A nanobody against a bacterial SHSP domain-containing protein

The chemical problem at this site is that greasy and charged groups sit side by side. Prolines and isoleucines lie among acids and lysines, along short strands, loops and the tail of the chain, and a binder has to cover the first kind without leaving the second short of partners. Our target is an SHSP domain-containing protein from the bacterial candidate phyla, and our binder is a nanobody. Every structure here is a model, and computation, not experiment, decides whether a change strengthens, weakens or maintains binding.

Here is the target: MKHSVSDLDNDYNVTQINVVFDEASELEDTALAIIHWQPLYDLYVTGDSVVVTIEIAGVAVRDFAIYLGREYLIIDGLRKSHDVFTSDCCTFHNIEIPYGRFNRKIDFPIPVEPRQYQYSVNHGILTLKLPCVKEKIIPVEEG

And here is the starting nanobody: DVQLQASGGGSVQAGGSLRLSCVASQNIDDFMSLGWYRQVPGSQRERVALIYDGSATYAGSVEGRFTISRDNAKNSIYLQMNNLKPEDSAVYYCRAVQQRSYWGQGTQVTVSS

Backbone model:
């Protein structure tokens, strides 16, 4: 009995986000490409996890990558312009949506376990949930 | 614009102690986390100690020997380093995180055996 259907049921994961783990260094993104814009994001801590939400409306999953370390993440990608109006006879009255190469570094307030990440992409919002590093917690004396 | 000024480094023999200081240009209660990191040339910067939400965590290699503390009145954080070992030799950087990271300029610690 074949269960190739299970492989088809996993097709939603065929277009998984591209995550690169920083195993050798915390090198900053020194890309030579011209960066046109930076995505908006929120960061919060809930229980034992860091949660980052990044607005990437109009960006295909294969058009960005996440560089994920213990202290930070970098999202790098391309928002392709949609030339749905390819008519040679148009007049632009307002242009505000940023397109092109984007890059954003997001620093974490506490270290995480990058290889245990969870994610979702819904309605142009990327959500990353990153478990915090498990370490002994010692109360701090305040002056 | 936040500025962090690190100091207190120096040379010491193994088994000795040093206390690092980092003075912030604004109230340190404004930061989500405060910490000390260290870096040996050619290696990644590594976390040594971190204060978050009133509690401290430490790298395993320094647990029991190093103590992070803060003094809100002086806008300062400290790292008390006891029983120093040659492998503790590094440039030590303080870090403060708000919406972004701010780093001190670093202070060299050299431990001779």
């Amino acid at each position: 009995m074949k269960h190739s259907v299970s492989d088809l049921d996993n097709d939603y994961n065929v277009t998984q986000i591209n995550v690169v783990f920083d195993e050798a260094s915390e090198l900053e993104d020194t890309a030579l490409a011209i960066i046109h814009w930076q995505p908006l994001y929120d960061l919060y801590v809930t229980g034992d996890s860091v949660v980052v939400t990044i607005e990437i409306a109009g960006v295909a999953v294969r058009d960005f990558a996440i560089y994920l370390g213990r202290e930070y993440l970098i999202i790098d990608g391309l928002r392709k312009s949609h030339d749905v109006f390819t008519s040679d006879c148009c007049t632009f009255h307002n242009i505000e949506i940023p397109y092109g190469r984007f890059n954003r570094k997001i620093d974490f307030p506490i270290p995480v376990e990058p290889r245990q990440y969870q994610y979702s992409v819904n309605h142009g919002i990327l959500t990353l949930k990153l478990p915090c590093v498990k370490e002994k917690i010692i109360p701090v004396e305040e002056g | 614009d936040v500025q962090l000024q690190a100091s207190g480094g120096g040379s010491v023999q193994a088994g000795g102690s040093l206390r690092l200081s980092c003075v912030a240009s604004q109230n340190i209660d404004d930061f989500m986390s405060l910490g000390w990191y260290r870096q040996v040339p050619g290696s990644q910067r590594e976390r040594v100690a971190l204060i978050y939400d009133g509690s401290a965590t430490y790298a395993g290699s320094v647990e029991g020997r190093f103590t992070i503390s803060r003094d809100n009145a002086k806008n300062s954080i400290y790292l008390q380093m006891n029983n120093l070992k040659p492998e503790d030799s590094a440039v030590y950087y303080c870090r403060a995180v708000q919406q972004r990271s701010y780093w001190g300029q670093g202070t060299q610690v050299t431990v001779s055996s």

Numbering runs sequentially along each chain, without an antibody scheme. At the outset, the binder's CDR1 and CDR3 meet the target around D107 to P109, while CDR2 reaches from target I110 to the tail, E135 to V140. Each mutant is compared with the parent, meaning the best design so far, and every substitution is in the binder.

We begin with T57→E in CDR2 and S101→I in CDR3, a mutant that ranks lower than the parent. T57 lies against target E135 and I137, and S101 hydrogen bonds to target D107 through both backbone and side chain. The mutant has no reliable pose. Isoleucine lacks the hydroxyl and glutamate might repel E135, but we cannot separate the two effects.

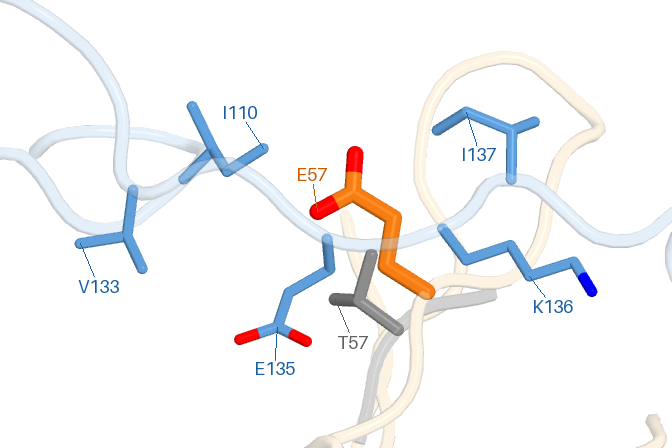
T57→E near target E135, K136 and I137, with the old side chain gray, the new one orange and the target's residues blue. Dashes in these pictures mark polar contacts in a single prediction; some don't hold up in repeat predictions, and the text doesn't count them.

Pairing A56→F with S101→L gives a poorer predicted binder. In the parent, A56 of CDR2 makes a backbone hydrogen bond with target I138. The mutant adds bulk there and removes the hydroxyl facing target D107, and either could be why its placement is uncertain.

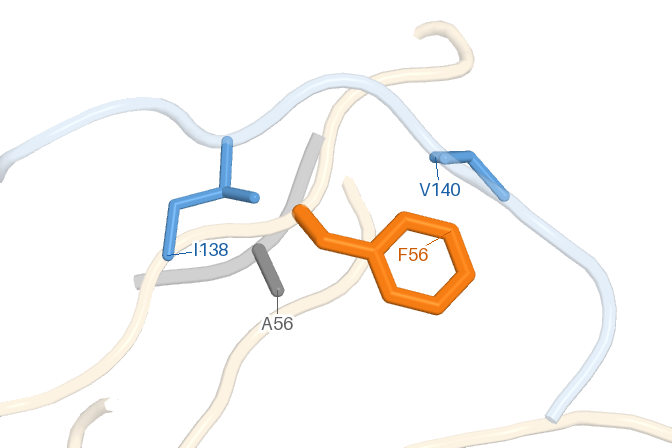
A56→F beside target I138 and V140.

L50→Y, alone in CDR2, ranks lower. The leucine rests on target I110, one aliphatic side chain against another. With tyrosine the model finds no dependable arrangement, perhaps because a long, rigid ring fits that spot less well.

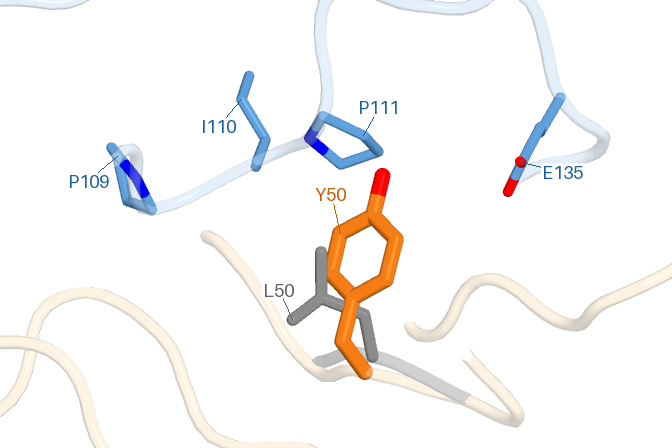
L50→Y with target P109, I110, P111 and E135.

In CDR1, S33→F makes a poorer predicted binder. The serine touches target P109 and hydrogen bonds to its backbone. Phenylalanine is far larger and cannot make that bond, and no trustworthy complex emerges.

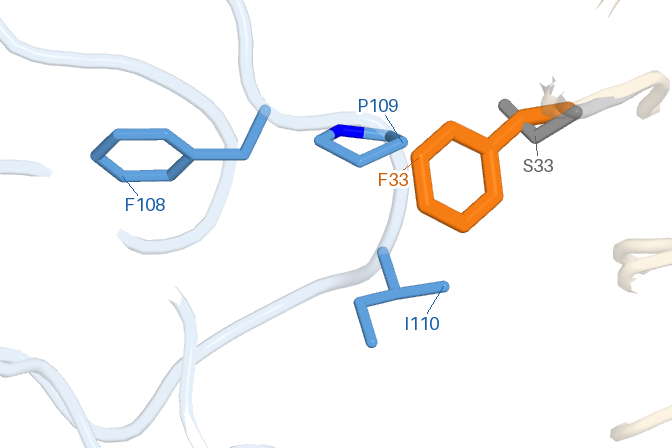
S33→F, laid onto the parent's pose, near target F108, P109 and I110.

With S55→I in CDR2, the mutant ranks lower. S55 only grazes the target's tail from I137 to V140, yet replacing it leaves the binding mode unresolved. So light a contact does not explain the result.

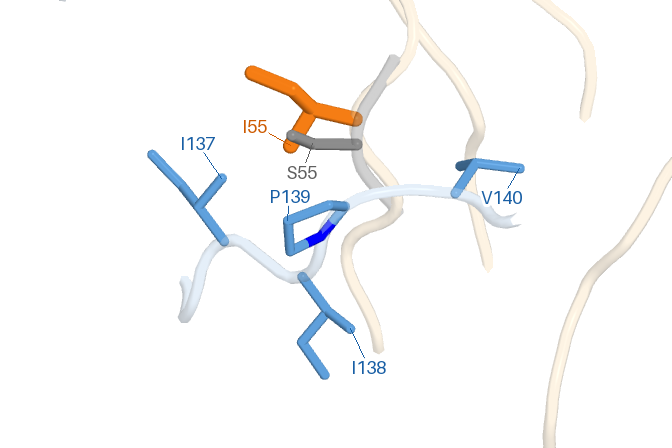
S55→I alongside target I137 to V140.

S55→A is a poorer predicted binder than the parent, again without a settled pose. Alanine is small, so crowding cannot account for both mutants. Possibly the serine helps CDR2 keep its shape.

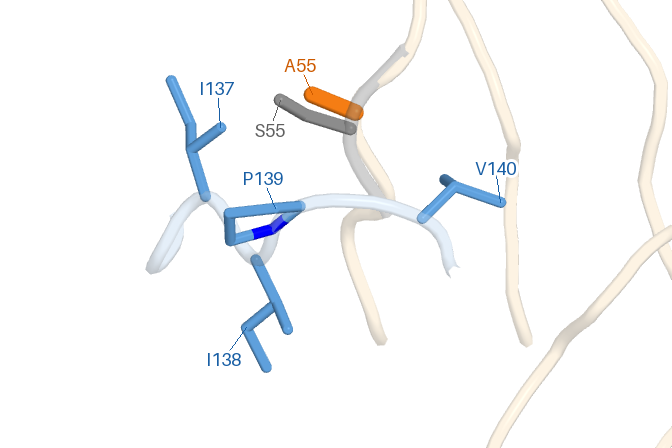
S55→A alongside target I137 to V140.

Back in CDR1, S33→E ranks lower. An ordinary glutamate carboxylate has no hydrogen to donate to the carbonyl of target P109, as serine can, and the model cannot place this mutant with any assurance.

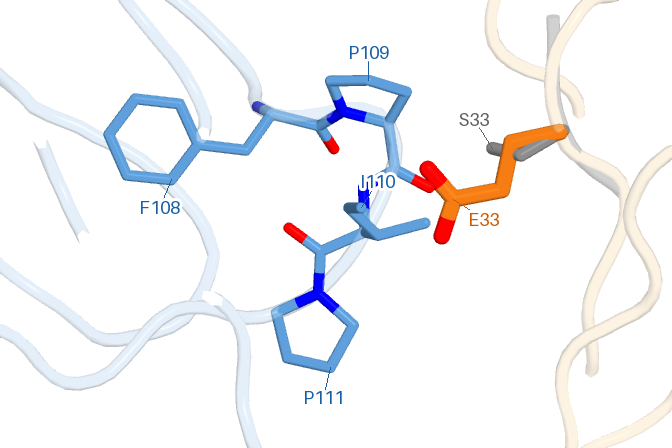
S33→E, laid onto the parent's pose, near target F108 to P111.

S33→A gives a poorer predicted binder, also with an uncertain pose. This substitution simply deletes the hydroxyl. Large, charged and small replacements have all lost ground, so I infer that the hydrogen bond to target P109 matters.

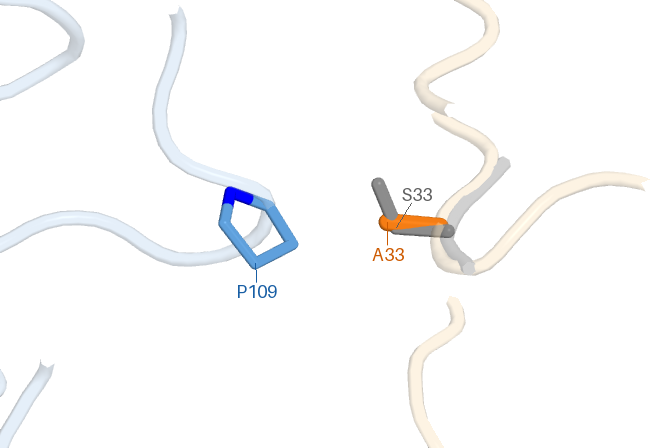
S33→A next to target P109.

Next come L50→I and G54→D, which together rank lower. The parent's L50 covers target I110, and G54 shares a backbone hydrogen bond with target V140. The mutant has no convincing pose to inspect. Moving the branch at 50 could spoil the fit, or losing glycine could strain the turn.

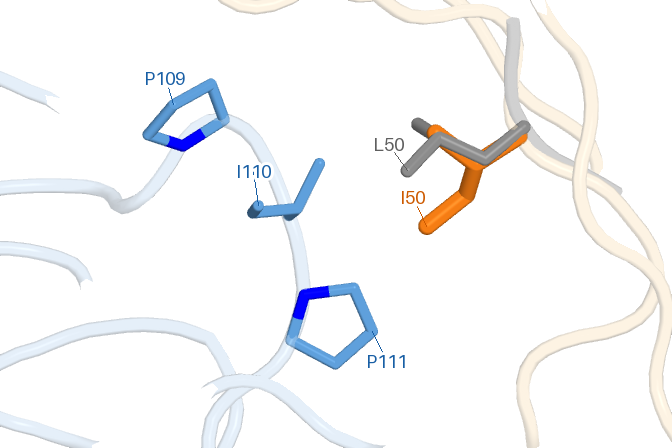
L50→I facing target P109, I110 and P111.

V97→W in CDR3 yields a better predicted binder. Valine reaches only target P109. Tryptophan spreads across target L43, D107, F108 and P109 and makes hydrogen bonds to the backbone of D107 and F108. An indole offers a broad face and an NH donor, which plausibly suits a proline flanked by available carbonyls.

The neighbors adjust. Binder R95 gains a hydrogen bond to the backbone of target P109 but gives up its salt bridge with target E71. Binder M32 leaves P109, and S101 loses its side-chain bond to D107. This mutant becomes the parent.

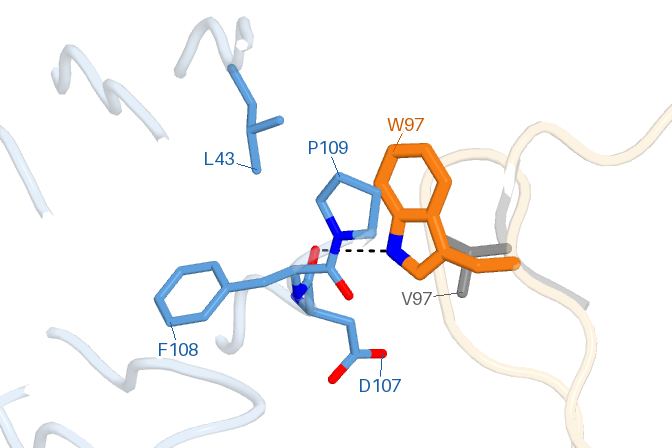
V97→W with target L43, D107, F108 and P109.

On that background, Y58→A in CDR2 ranks higher. Tyrosine leans on target I138. Alanine keeps that contact and adds a backbone hydrogen bond with target K136, while binder A56 now touches I138 and T57 touches K136. My reading is that removing the ring lets the two main chains pair more closely. Elsewhere, binder G54 loses its bond to target V140, and binder Q44 trades contact with target A24 for a hydrogen bond to target R70. We carry A58 forward with W97.

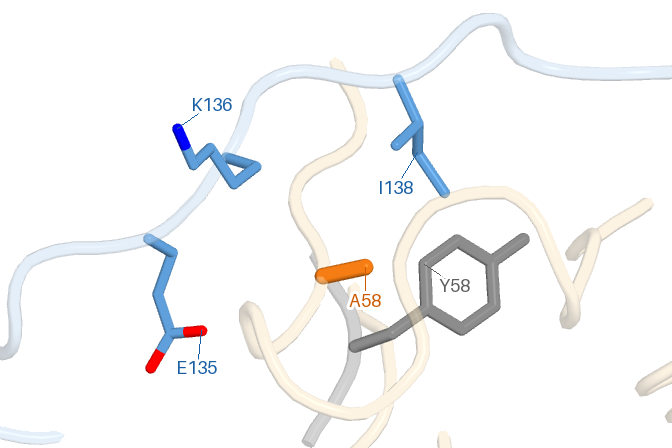
Y58→A near target E135, K136 and I138.

Y52→I in CDR2 is a far poorer predicted binder. The tyrosine lies over target P109 and I110, and without it the pose becomes unreliable. Aromatic rings stack well on proline, and a branched aliphatic side chain probably cannot supply that flat surface.

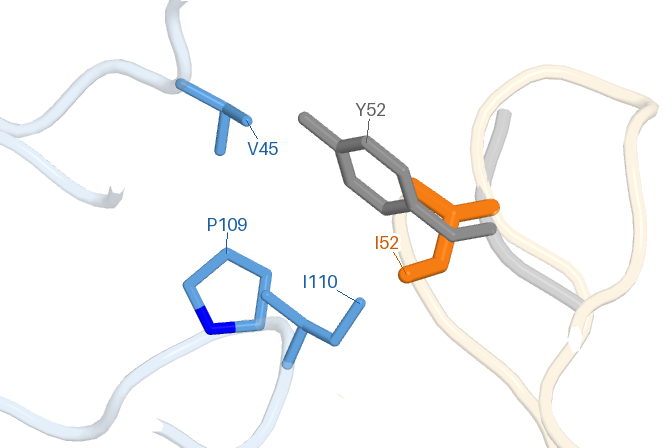
Y52→I with target V45, P109 and I110.

We return to L50→Y, now on the current parent, and it ranks lower. This time we can see the contacts: tyrosine reaches target P111 as well as I110. Binder E63 gains a salt bridge with target K136, but binder A59 loses its backbone hydrogen bond to target E135. The ring may disturb the adjacent tail, so touching more residues need not mean fitting better.

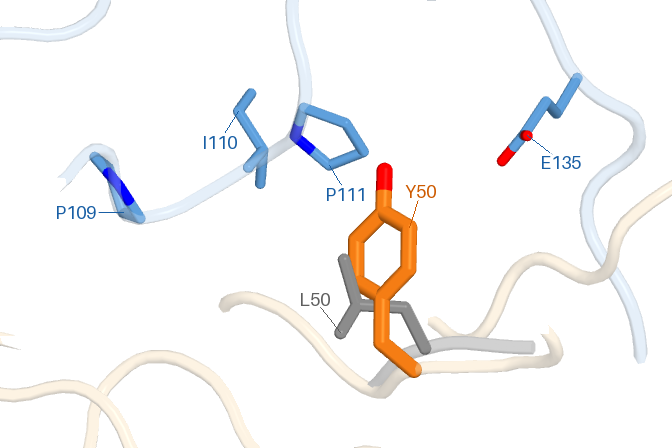
L50→Y in the current parent, with target P109, I110, P111 and E135.

R100→Q in CDR3 ranks about level with the parent. Both side chains merely brush target D107, so the positive charge seems to contribute little. A hydrogen bond to target E135 is lost from binder A59 and gained at T57. We keep the arginine.

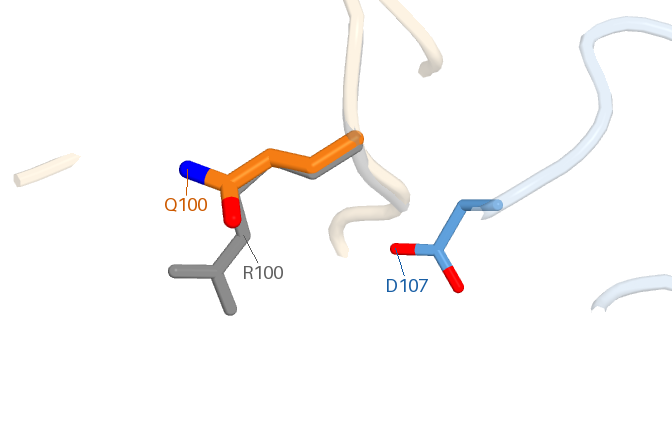
R100→Q near target D107.

Combining L50→S with A56→F produces a poorer predicted binder. Serine makes no lasting contact where leucine met target I110. Phenylalanine keeps the backbone bond and contact with target I138 and extends to V140, whose bond with binder G54 returns. Farther off, binder Q44 loses its hold on target E23 and R70. Uncovering I110 is a plausible cost, though the pair does not isolate it.

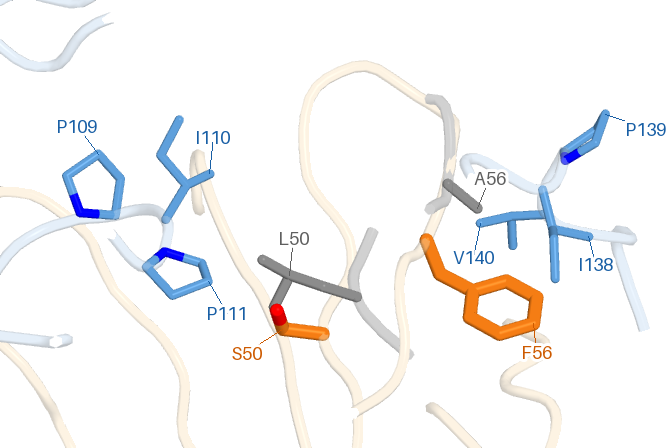
L50→S and A56→F with target P109 to P111 and I138 to V140.

I51→F with A56→G leaves predicted binding essentially unchanged. Phenylalanine sits against target V140 as isoleucine does. Glycine preserves the backbone bond to target I138, which needs no side chain, but gives up the packing there. Binder L50 also slips from target I110 and T57 from K136 and I137, while binder E63 gains a salt bridge with K136. Since the I110 contact goes here without a net penalty, it cannot be the whole story at position 50. The parent stays.

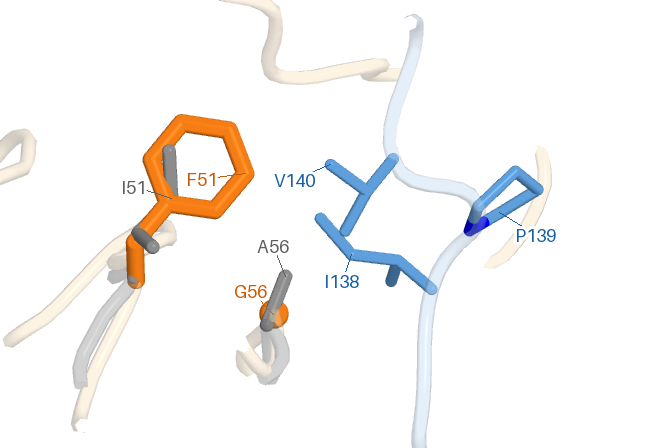
I51→F and A56→G beside target I138, P139 and V140.

W97→Y ranks about the same as the parent. Tyrosine covers target D107, F108 and P109 and keeps the hydrogen bond to the backbone of D107, though not the one to F108. That suggests the useful feature is a large aromatic ring bearing a donor, which either residue provides. Tryptophan remains.

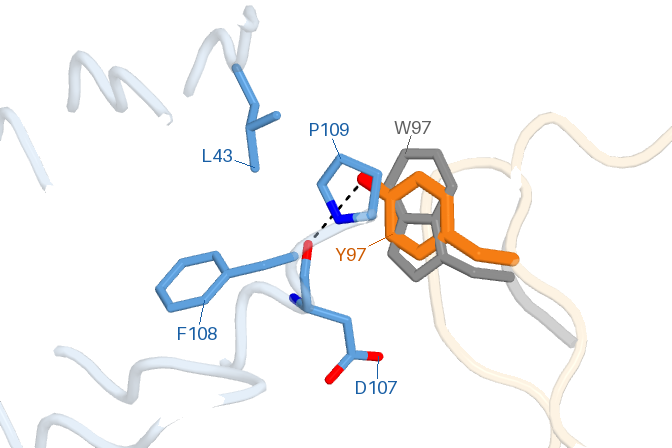
W97→Y with target L43, D107, F108 and P109.

T57→D together with S101→T gives a better predicted binder. T57 rests against target E135, K136 and I137, whereas aspartate touches E135 and hydrogen bonds to the backbone of E135 and K136. A short carboxylate is well suited to accepting bonds from main-chain NH groups, even beside another acid. T101 keeps the serine's backbone bond and contact with target D107.

Around them, binder Y37 gains a hydrogen bond to target E71, Y52 reaches target V45, and G60 replaces A59 in bonding to target E135, while S33 and R47 lose some packing. The earlier glutamate and isoleucine pair at these positions ranked lower, so length at 57 or the hydroxyl at 101 may matter, but neither substitution is tested alone. Both are carried forward.

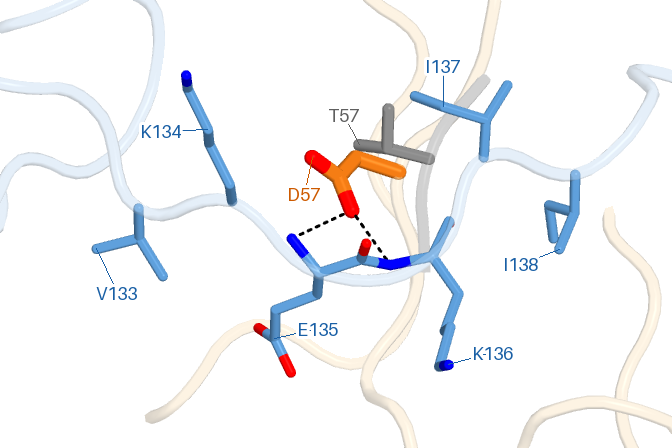
T57→D along target V133 to I138.

That mutant is the best of the series. It carries T57→D, Y58→A, V97→W and S101→T, ranks far higher than the starting design, and has a confidently predicted interface.

Its sequence is: DVQLQASGGGSVQAGGSLRLSCVASQNIDDFMSLGWYRQVPGSQRERVALIYDGSADAAGSVEGRFTISRDNAKNSIYLQMNNLKPEDSAVYYCRAWQQRTYWGQGTQVTVSS

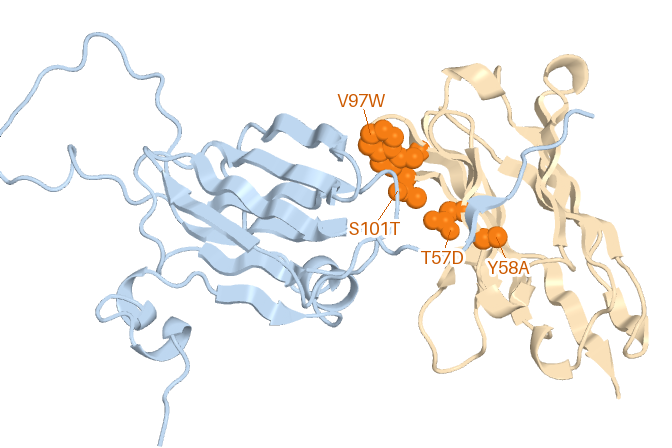
The whole final complex, with the target pale blue, the binder pale orange and the side chains that differ from the start as orange spheres.

So what does this target want? Around target D107 to I110, the predictions favor aromatic cover combined with hydrogen bonds to the backbone. That means tryptophan or tyrosine at binder position 97, tyrosine at 52, serine at 33 and leucine at 50, with R95 bonding to the backbone and pairing with target E71. At 101, the favored designs have serine or threonine.

Along the target's tail, they favor close main-chain pairing, with alanine at binder position 58, a small residue at 56 and, in company with T101, aspartate at 57. A hydrophobic residue at 51 meets target V140. The framework completes the modelled grip: binder R47 and E63 form salt bridges with target E135 and K136, and binder I68 and R70 bond to the backbone at the tail's end.

The predictions argue against replacing S33 or S55, trading the ring at 52 for isoleucine, or putting tyrosine at 50 or 58. They favor a broad ring where the target presents its proline, and compact side chains where the two backbones meet.